# Shaping a nanobody against alkylmercury lyase

An arginine projects from a helix of alkylmercury lyase from Actinomycetes, placing a positive charge beside a patch of leucine and isoleucine side chains. A loop bearing a glutamate borders the same patch.

Target sequence: MEIELAVVPDCPNAEAARQVLRQALAEIELDGAALVTRVVSSEAEAREIGFVGSPSIRFNGQDPFVEPGQQVGLSCRMYRTPAGLRGVPGVQAVRQALLDALTAESP

Starting nanobody: QVQLVESGGGLVQAGGSLRLSCAASRSVLSKYLIGWYRQAPGKQRELVADITRGGNTFYADSVKGRFTIARDNAKNTAYLQMNSLKPEDTAVYYCNAINLDRPGNNLWGQGTQVTVSS

Folding the sequences together gives this model.
Amino acid sequence: MEIELAVVPDCPNAEAARQVLRQALAEIELDGAALVTRVVSSEAEAREIGFVGSPSIRFNGQDPFVEPGQQVGLSCRMYRTPAGLRGVPGVQAVRQALLDALTAESP
Amino acid sequence: QVQLVESGGGLVQAGGSLRLSCAASRSVLSKYLIGWYRQAPGKQRELVADITRGGNTFYADSVKGRFTIARDNAKNTAYLQMNSLKPEDTAVYYCNAINLDRPGNNLWGQGTQVTVSS
């Protein structure tokens, strides 16, 4: 499992996103997993990886939170959570996305 | 080769109980995060409950307080106790096991039907 946090330079939500991701990993006892941070600083890079805004969480190169109509770019991103719109996804949503990625992997 | 076999499904009246079992073919289940998923006709498969190697449990909101997941590593078996069953719980229930030390090594059972009549 490759786990990546993609952000724009100086993203104000980067640390909050990292903590949500670490908490989700800890809840399933995968807290020893390596987390790679990627800084996306150009439109060309955003197009190359399908980056739809900062912060993005990616499992095996795939962003589980991409919605229809979202566009590639260096913009700030909002997530719907039970507590309303936030700059990071909720821990339970990340936990579920992580399990979905683990159960979809082929040998 | 580890295989998972579910059992304990069946037809039950609303308000009743069933206990599902998931037995592994080898004595290695203690290494796995174990989950129960369900899929009703025309719906996507959904997580019902899971239990970590350390015994920490998680439940979907729709089953909290009614369902209990447990593992018995000595018997190499996991269980889902389902109480206060509702017609909305009607689905095929699948056992899943993930070896967190070996990414990509996850196991699925064949599924067991649970039907809850009104």

All structures and changes in binding here come from computation, not measurement. Residues are numbered sequentially along each chain, not by an antibody scheme.

Initially, the binder's CDR2 loop meets target E29 and R95, its CDR1 rests on I28 and L99, and its CDR3 covers L30, L102 and T103. Each trial makes replacements in the incumbent, the best design so far.

## Trial 1

For binding to the target, is G104K an upgrade or a downgrade?

Neither; it is predicted to be a sideways move, and the incumbent stays. In CDR3, G104 hydrogen-bonds to target E105 through its backbone. Lysine only grazes that glutamate, forming no salt bridge despite the opposite charges.

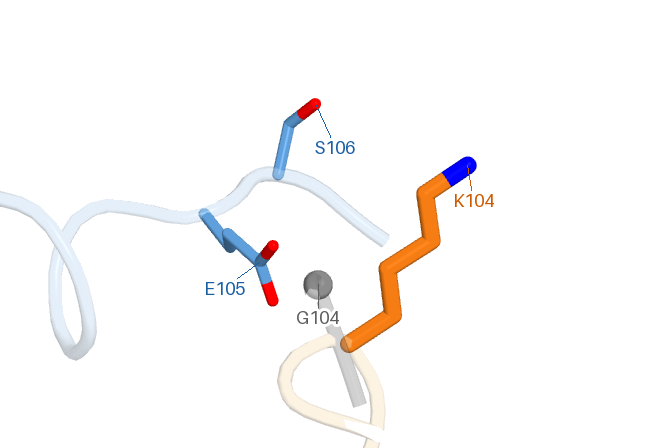
G104K near target E105 and S106, with the old side chain gray, the new one orange and target residues blue. The close-ups each come from a single predicted structure, whose polar contacts are dashed; the text counts only contacts that most of the models share.

## Trial 2

With D50S/R53V/F58G/N106R, would the binder hold the target more firmly?

No, far less firmly, by prediction. The replacements remove binder D50's salt bridge to target R95, the F58 ring lying against target Q92 and R95, and the asparagine resting on target T103. The variant cannot be placed reliably, and no single replacement can be blamed.

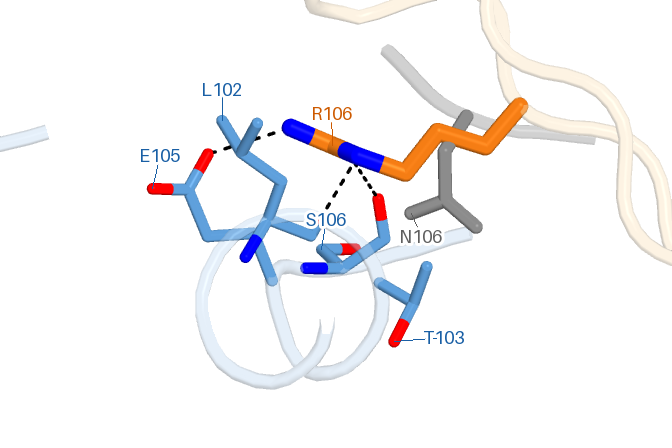
N106R with target L102, T103, E105 and S106.

## Trial 3

What happens to binding when the binder carries L100Y?

Predicted binding improves, making this the incumbent. The CDR3 leucine touches only target L30. Tyrosine keeps that contact, lies against E29 and hydrogen-bonds to the backbone of I28, while binder P103 also settles onto L30. A ring with a polar tip seems to suit this partly greasy, partly polar loop.

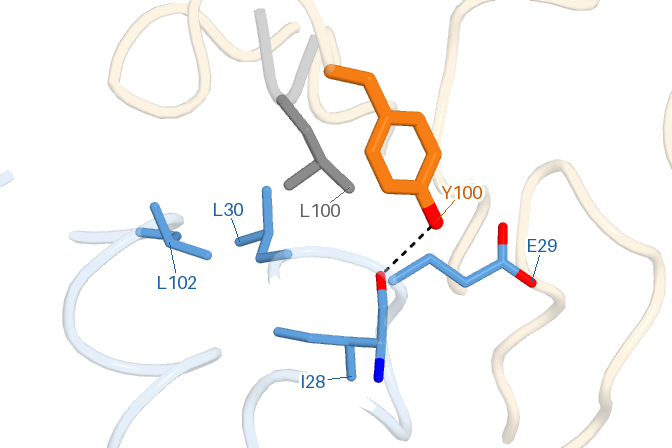
L100Y with target I28, E29, L30 and L102.

## Trial 4

Is the binder worse than the incumbent after L33M/D50Y/Y100F/P103Y?

Yes, it is predicted to bind worse. Binder M33 and Y50 both press against target I28 and L99, but the salt bridge to R95 disappears. In CDR3, F100 lacks tyrosine's hydrogen bond and Y103 finds no lasting partner. The added packing apparently cannot repay these losses.

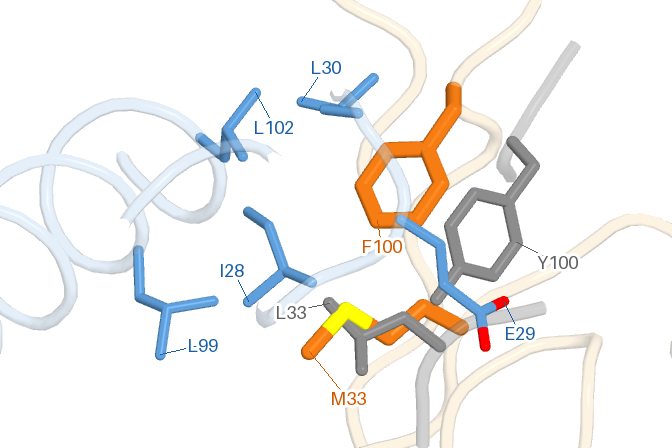
Y100F and L33M with target I28, E29, L30, L99 and L102.

## Trial 5

Is the Y100V variant an upgrade or a downgrade?

A predicted downgrade. Valine still meets target L30 but gives up the hydrogen bond to I28 and the packing against E29, probably because it is short and has no polar tip. Binder P103 shifts from target L30 to L102.

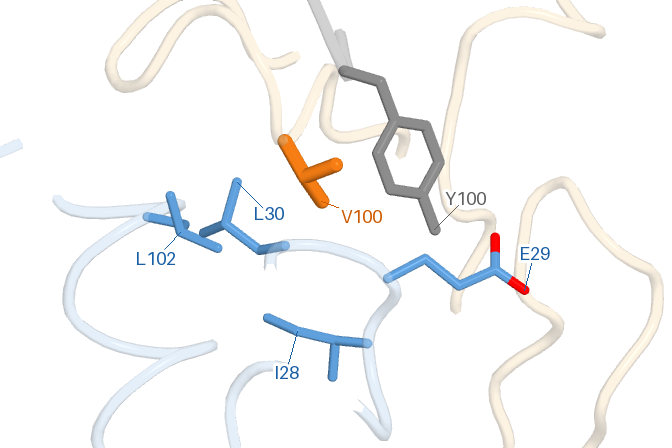
Y100V with target I28, E29, L30 and L102.

## Trial 6

Would L33N give the binder a firmer hold?

No, the computed hold is far weaker, with no dependable binding arrangement. In the incumbent, CDR1's L33 only brushes target I28 and L99, so its contacts hardly explain so large a loss. Perhaps a polar amide is costly to bury beside these hydrophobic residues.

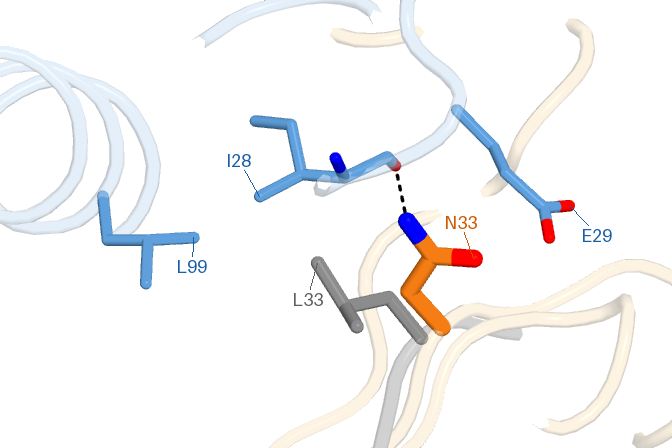
L33N with target I28, E29 and L99.

## Trial 7

How does binding respond to D50Q/G54N/Y100K/P103I?

It is predicted to deteriorate sharply. Binder N54 adds contacts with target E29, and I103 nestles among target M1, L30 and L102. However, neutral Q50 loses the salt bridge to target R95, and K100 scarcely reaches the loop that tyrosine holds. New contacts need not make up for old ones.

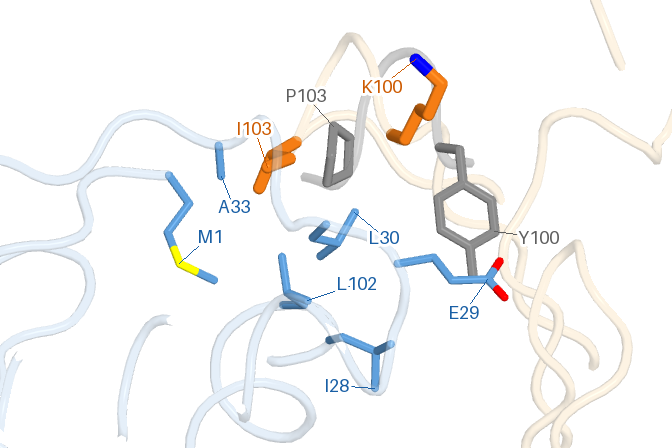
P103I and Y100K with target M1, I28, E29, L30 and L102.

## Trial 8

Does G54V/N96L/Y100K/P103K make a worse binder than the incumbent?

Yes, far worse in the prediction, which yields no trustworthy complex. Lysines replace two CDR3 residues that cover target L30, plausibly putting charge against a greasy surface. Valine may also strain the CDR2 backbone where G54 bonds to target E29. These effects cannot be separated.

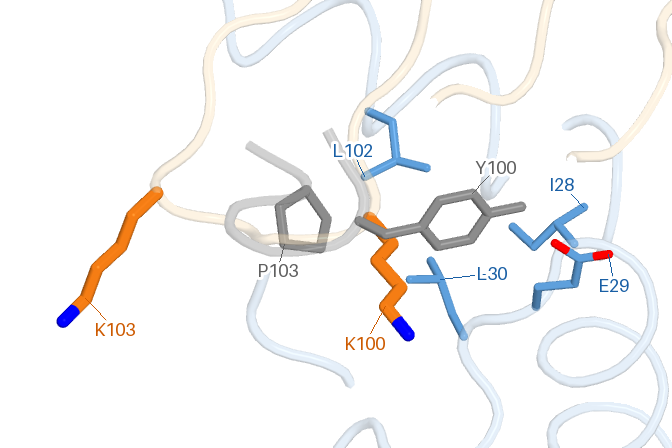
Y100K and P103K with target I28, E29, L30 and L102.

## Trial 9

For binding, is R53P an upgrade or a downgrade?

A downgrade, as modelled. Both arginine and proline make only glancing contact with target E29, so the direct contacts explain little. Proline may restrict the shape of CDR2; elsewhere, binder P103 leaves target L30.

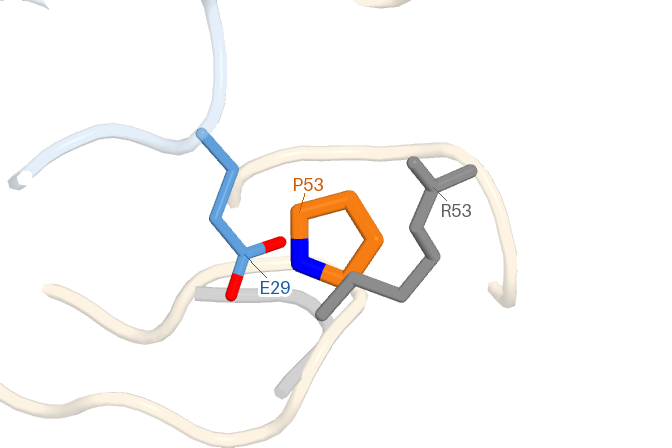
R53P beside target E29.

## Trial 10

With K31R, would the binder hold on more firmly?

No, it is expected to hold about as firmly as before, and the replacement is not kept. Neither side chain at this CDR1 position makes lasting contact with the target, and the charge is unchanged.

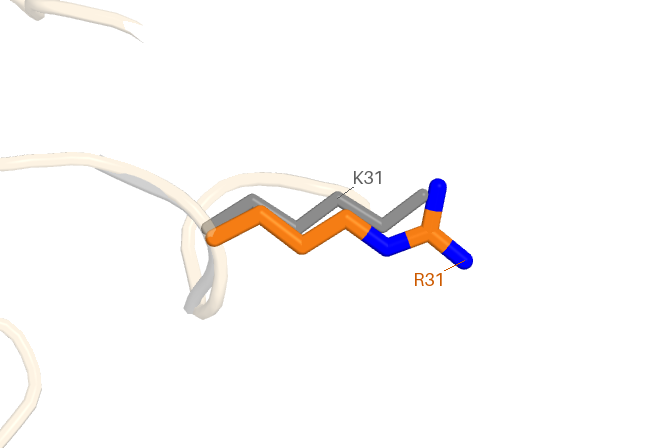
K31R, with no target residue near enough to draw.

## Trial 11

What happens to binding when the binder carries I98Q?

Predicted binding deteriorates greatly, and the binder's placement becomes uncertain. In CDR3, I98 sits against target L102 and T103. Glutamine is similar in size but polar, suggesting that this stretch of helix needs a hydrophobic partner.

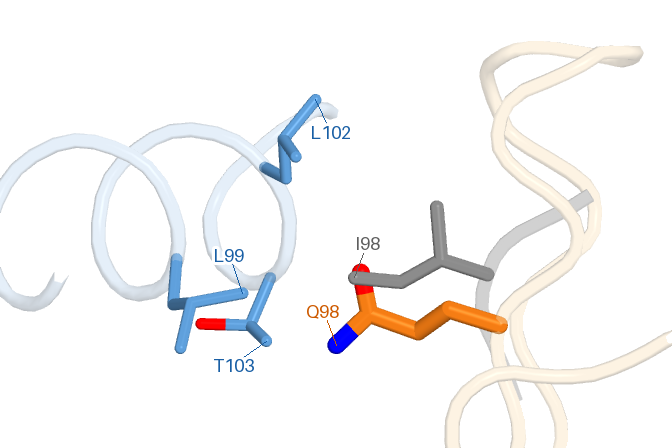
I98Q with target L99, L102 and T103.

## Trial 12

Is the binder worse than the incumbent after T52Y?

Yes, its computed binding is far worse. In CDR2, T52 fits against target I28 and E29 and hydrogen-bonds to the latter. Tyrosine is probably too bulky for that space, though no reliable structure emerges to confirm this.

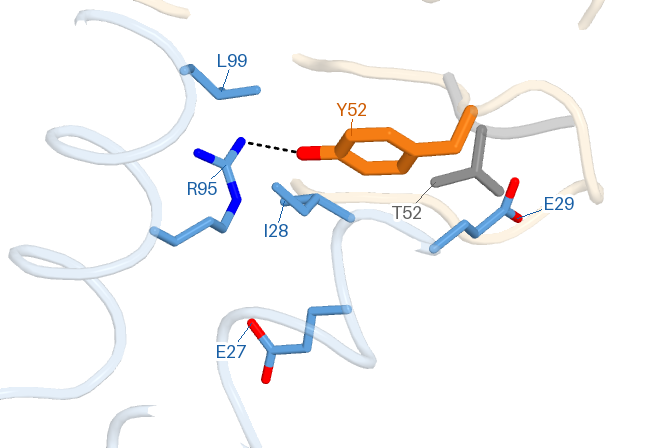
T52Y with target E27, I28, E29, R95 and L99.

## Trial 13

Is the N96H variant an upgrade or a downgrade?

Neither; predicted binding is level, so the incumbent stands. Either residue at the base of CDR3 just skims target T103. Nearby changes may cancel out: binder N106 gains a hydrogen bond to that threonine's backbone, while I98 and Y100 lose some packing.

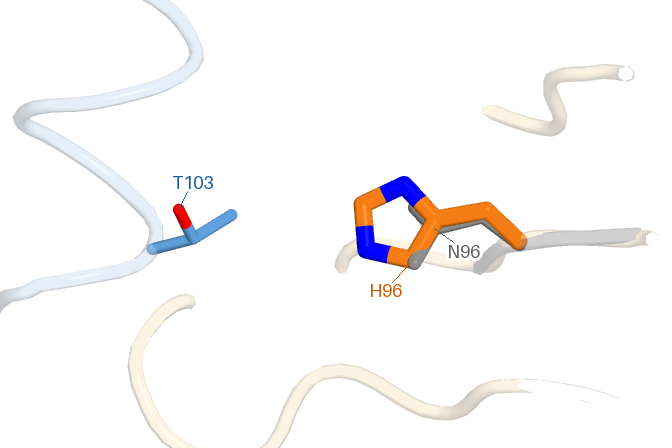
N96H near target T103, with the old binder laid onto the new pose.

## Trial 14

Would L33S/R53L/N96L/Y100L give the binder a firmer hold?

No, the modelled hold is about the same, and the variant is set aside. The binder docks differently, with the new residues meeting target E15, Q19, V20 and Q23. The tie therefore says little about what the original site tolerates.

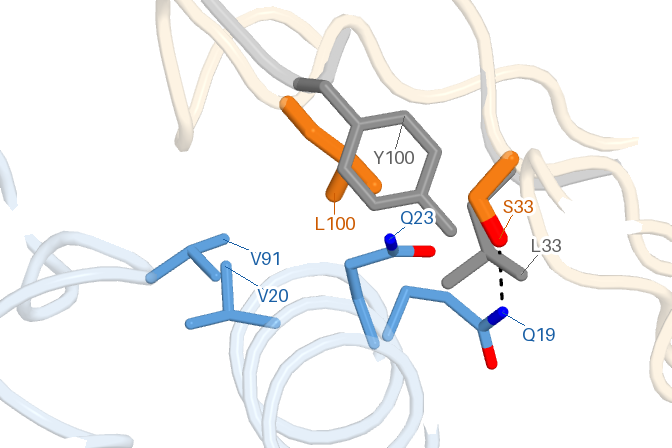
Y100L and L33S near target Q19, V20, Q23 and V91, with the old binder laid onto the new pose.

## Trial 15

How does binding respond to Y100N?

It is predicted to deteriorate. Asparagine hydrogen-bonds to the target backbone at I28 and E29 and still meets L30, but the ring's packing against E29 is gone. Binder L47 and N56 also lose contacts. Hydrogen bonding alone seems not to account for tyrosine's advantage.

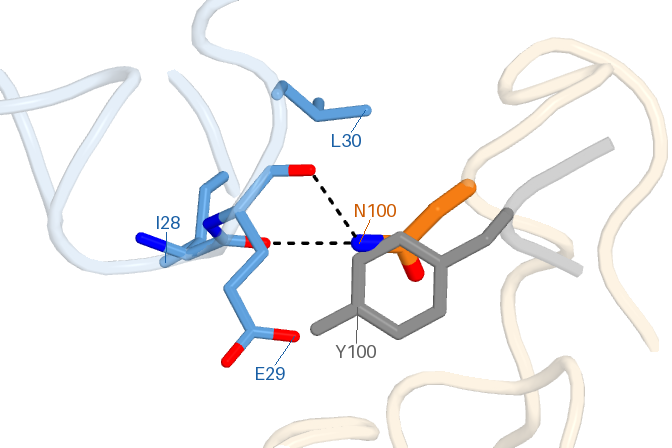
Y100N with target I28, E29 and L30.

## Trial 16

Does T52V make a worse binder than the incumbent?

No, it is predicted to bind better and becomes the incumbent. Valine has threonine's shape and keeps the packing against target I28 and E29. That glutamate loses hydrogen bonds from binder positions 52 and 56 but gains a salt bridge with binder R53. Compact size appears to matter more here than the hydroxyl.

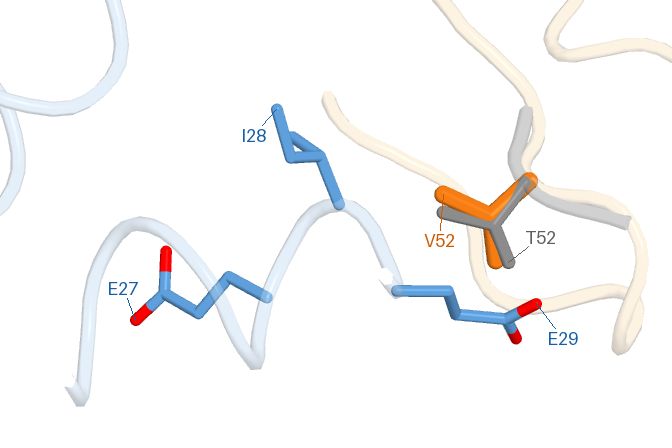
T52V with target E27, I28 and E29.

## Trial 17

With D50L/V52R/F58E/N106A, would the binder hold on more firmly?

No, far less firmly by prediction, with no credible docking. Target R95 loses both its acidic partner, binder D50, and its aromatic cover, F58. A long arginine also replaces compact V52, and alanine removes the amide beside target L102 and T103. Any of these could contribute.

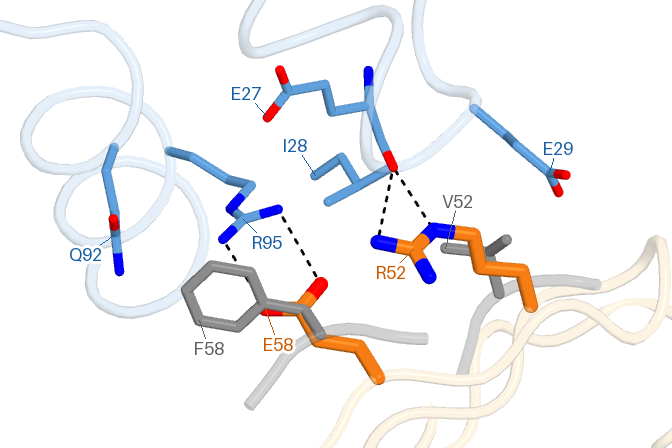
V52R and F58E with target E27, I28, E29, Q92 and R95.

## Trial 18

What happens to binding when the binder carries V52T/Y100V/N105D/N106V?

Predicted binding improves, and all four replacements are kept. Binder T52 regains its hydrogen bond to target E29, and neighboring R53 adds others. In CDR3, V100 lies against target L30 and L102, V106 rests on target T103, and D105 has no steady partner.

On its own, Y100V lowers predicted binding, and V52T undoes an earlier gain. The surrounding residues therefore seem to matter, although no single replacement can be credited.

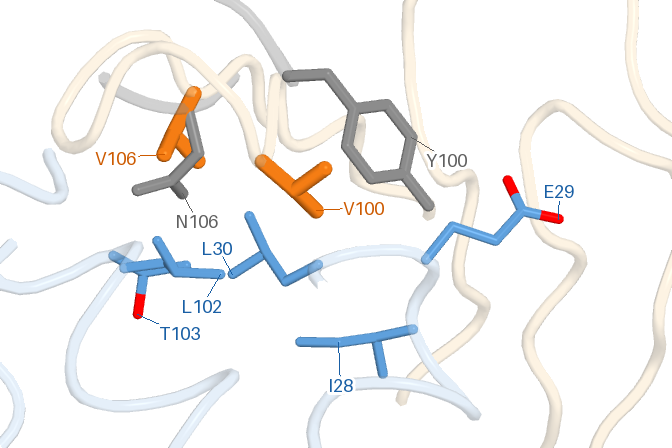
Y100V and N106V near target I28, E29, L30, L102 and T103, with the old binder laid onto the new pose.

## What does this target want from a binder?

The best design comes from trial 18. It differs from the start by L100V/N105D/N106V and is predicted to bind far better, with a confidently modelled interface.

Final sequence: QVQLVESGGGLVQAGGSLRLSCAASRSVLSKYLIGWYRQAPGKQRELVADITRGGNTFYADSVKGRFTIARDNAKNTAYLQMNSLKPEDTAVYYCNAINVDRPGDVLWGQGTQVTVSS

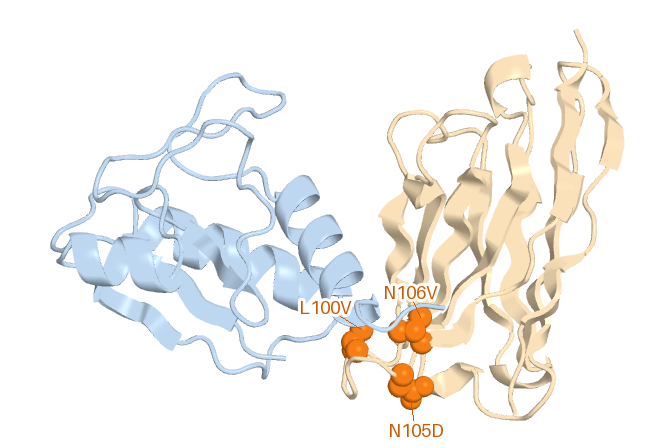
The final complex, with the target pale blue, the binder pale orange and side chains that differ from the start as orange spheres.

Around target R95, the predictions favor an acidic binder residue at 50 and an aromatic one at 58, though neither is tested alone. Facing target E29, they favor a compact threonine or valine at binder position 52, followed by arginine, with glycine retained at 54.

Over the target's greasy patch, they favor hydrophobic binder residues at 33 and 98. Position 100 depends on context: tyrosine does best as a single replacement, while valine serves in the final combination with T52, D105 and V106.

The predictions argue against polar amides at 33 or 98, bulk at 52, proline at 53, and combinations that remove D50 or put lysine at 100.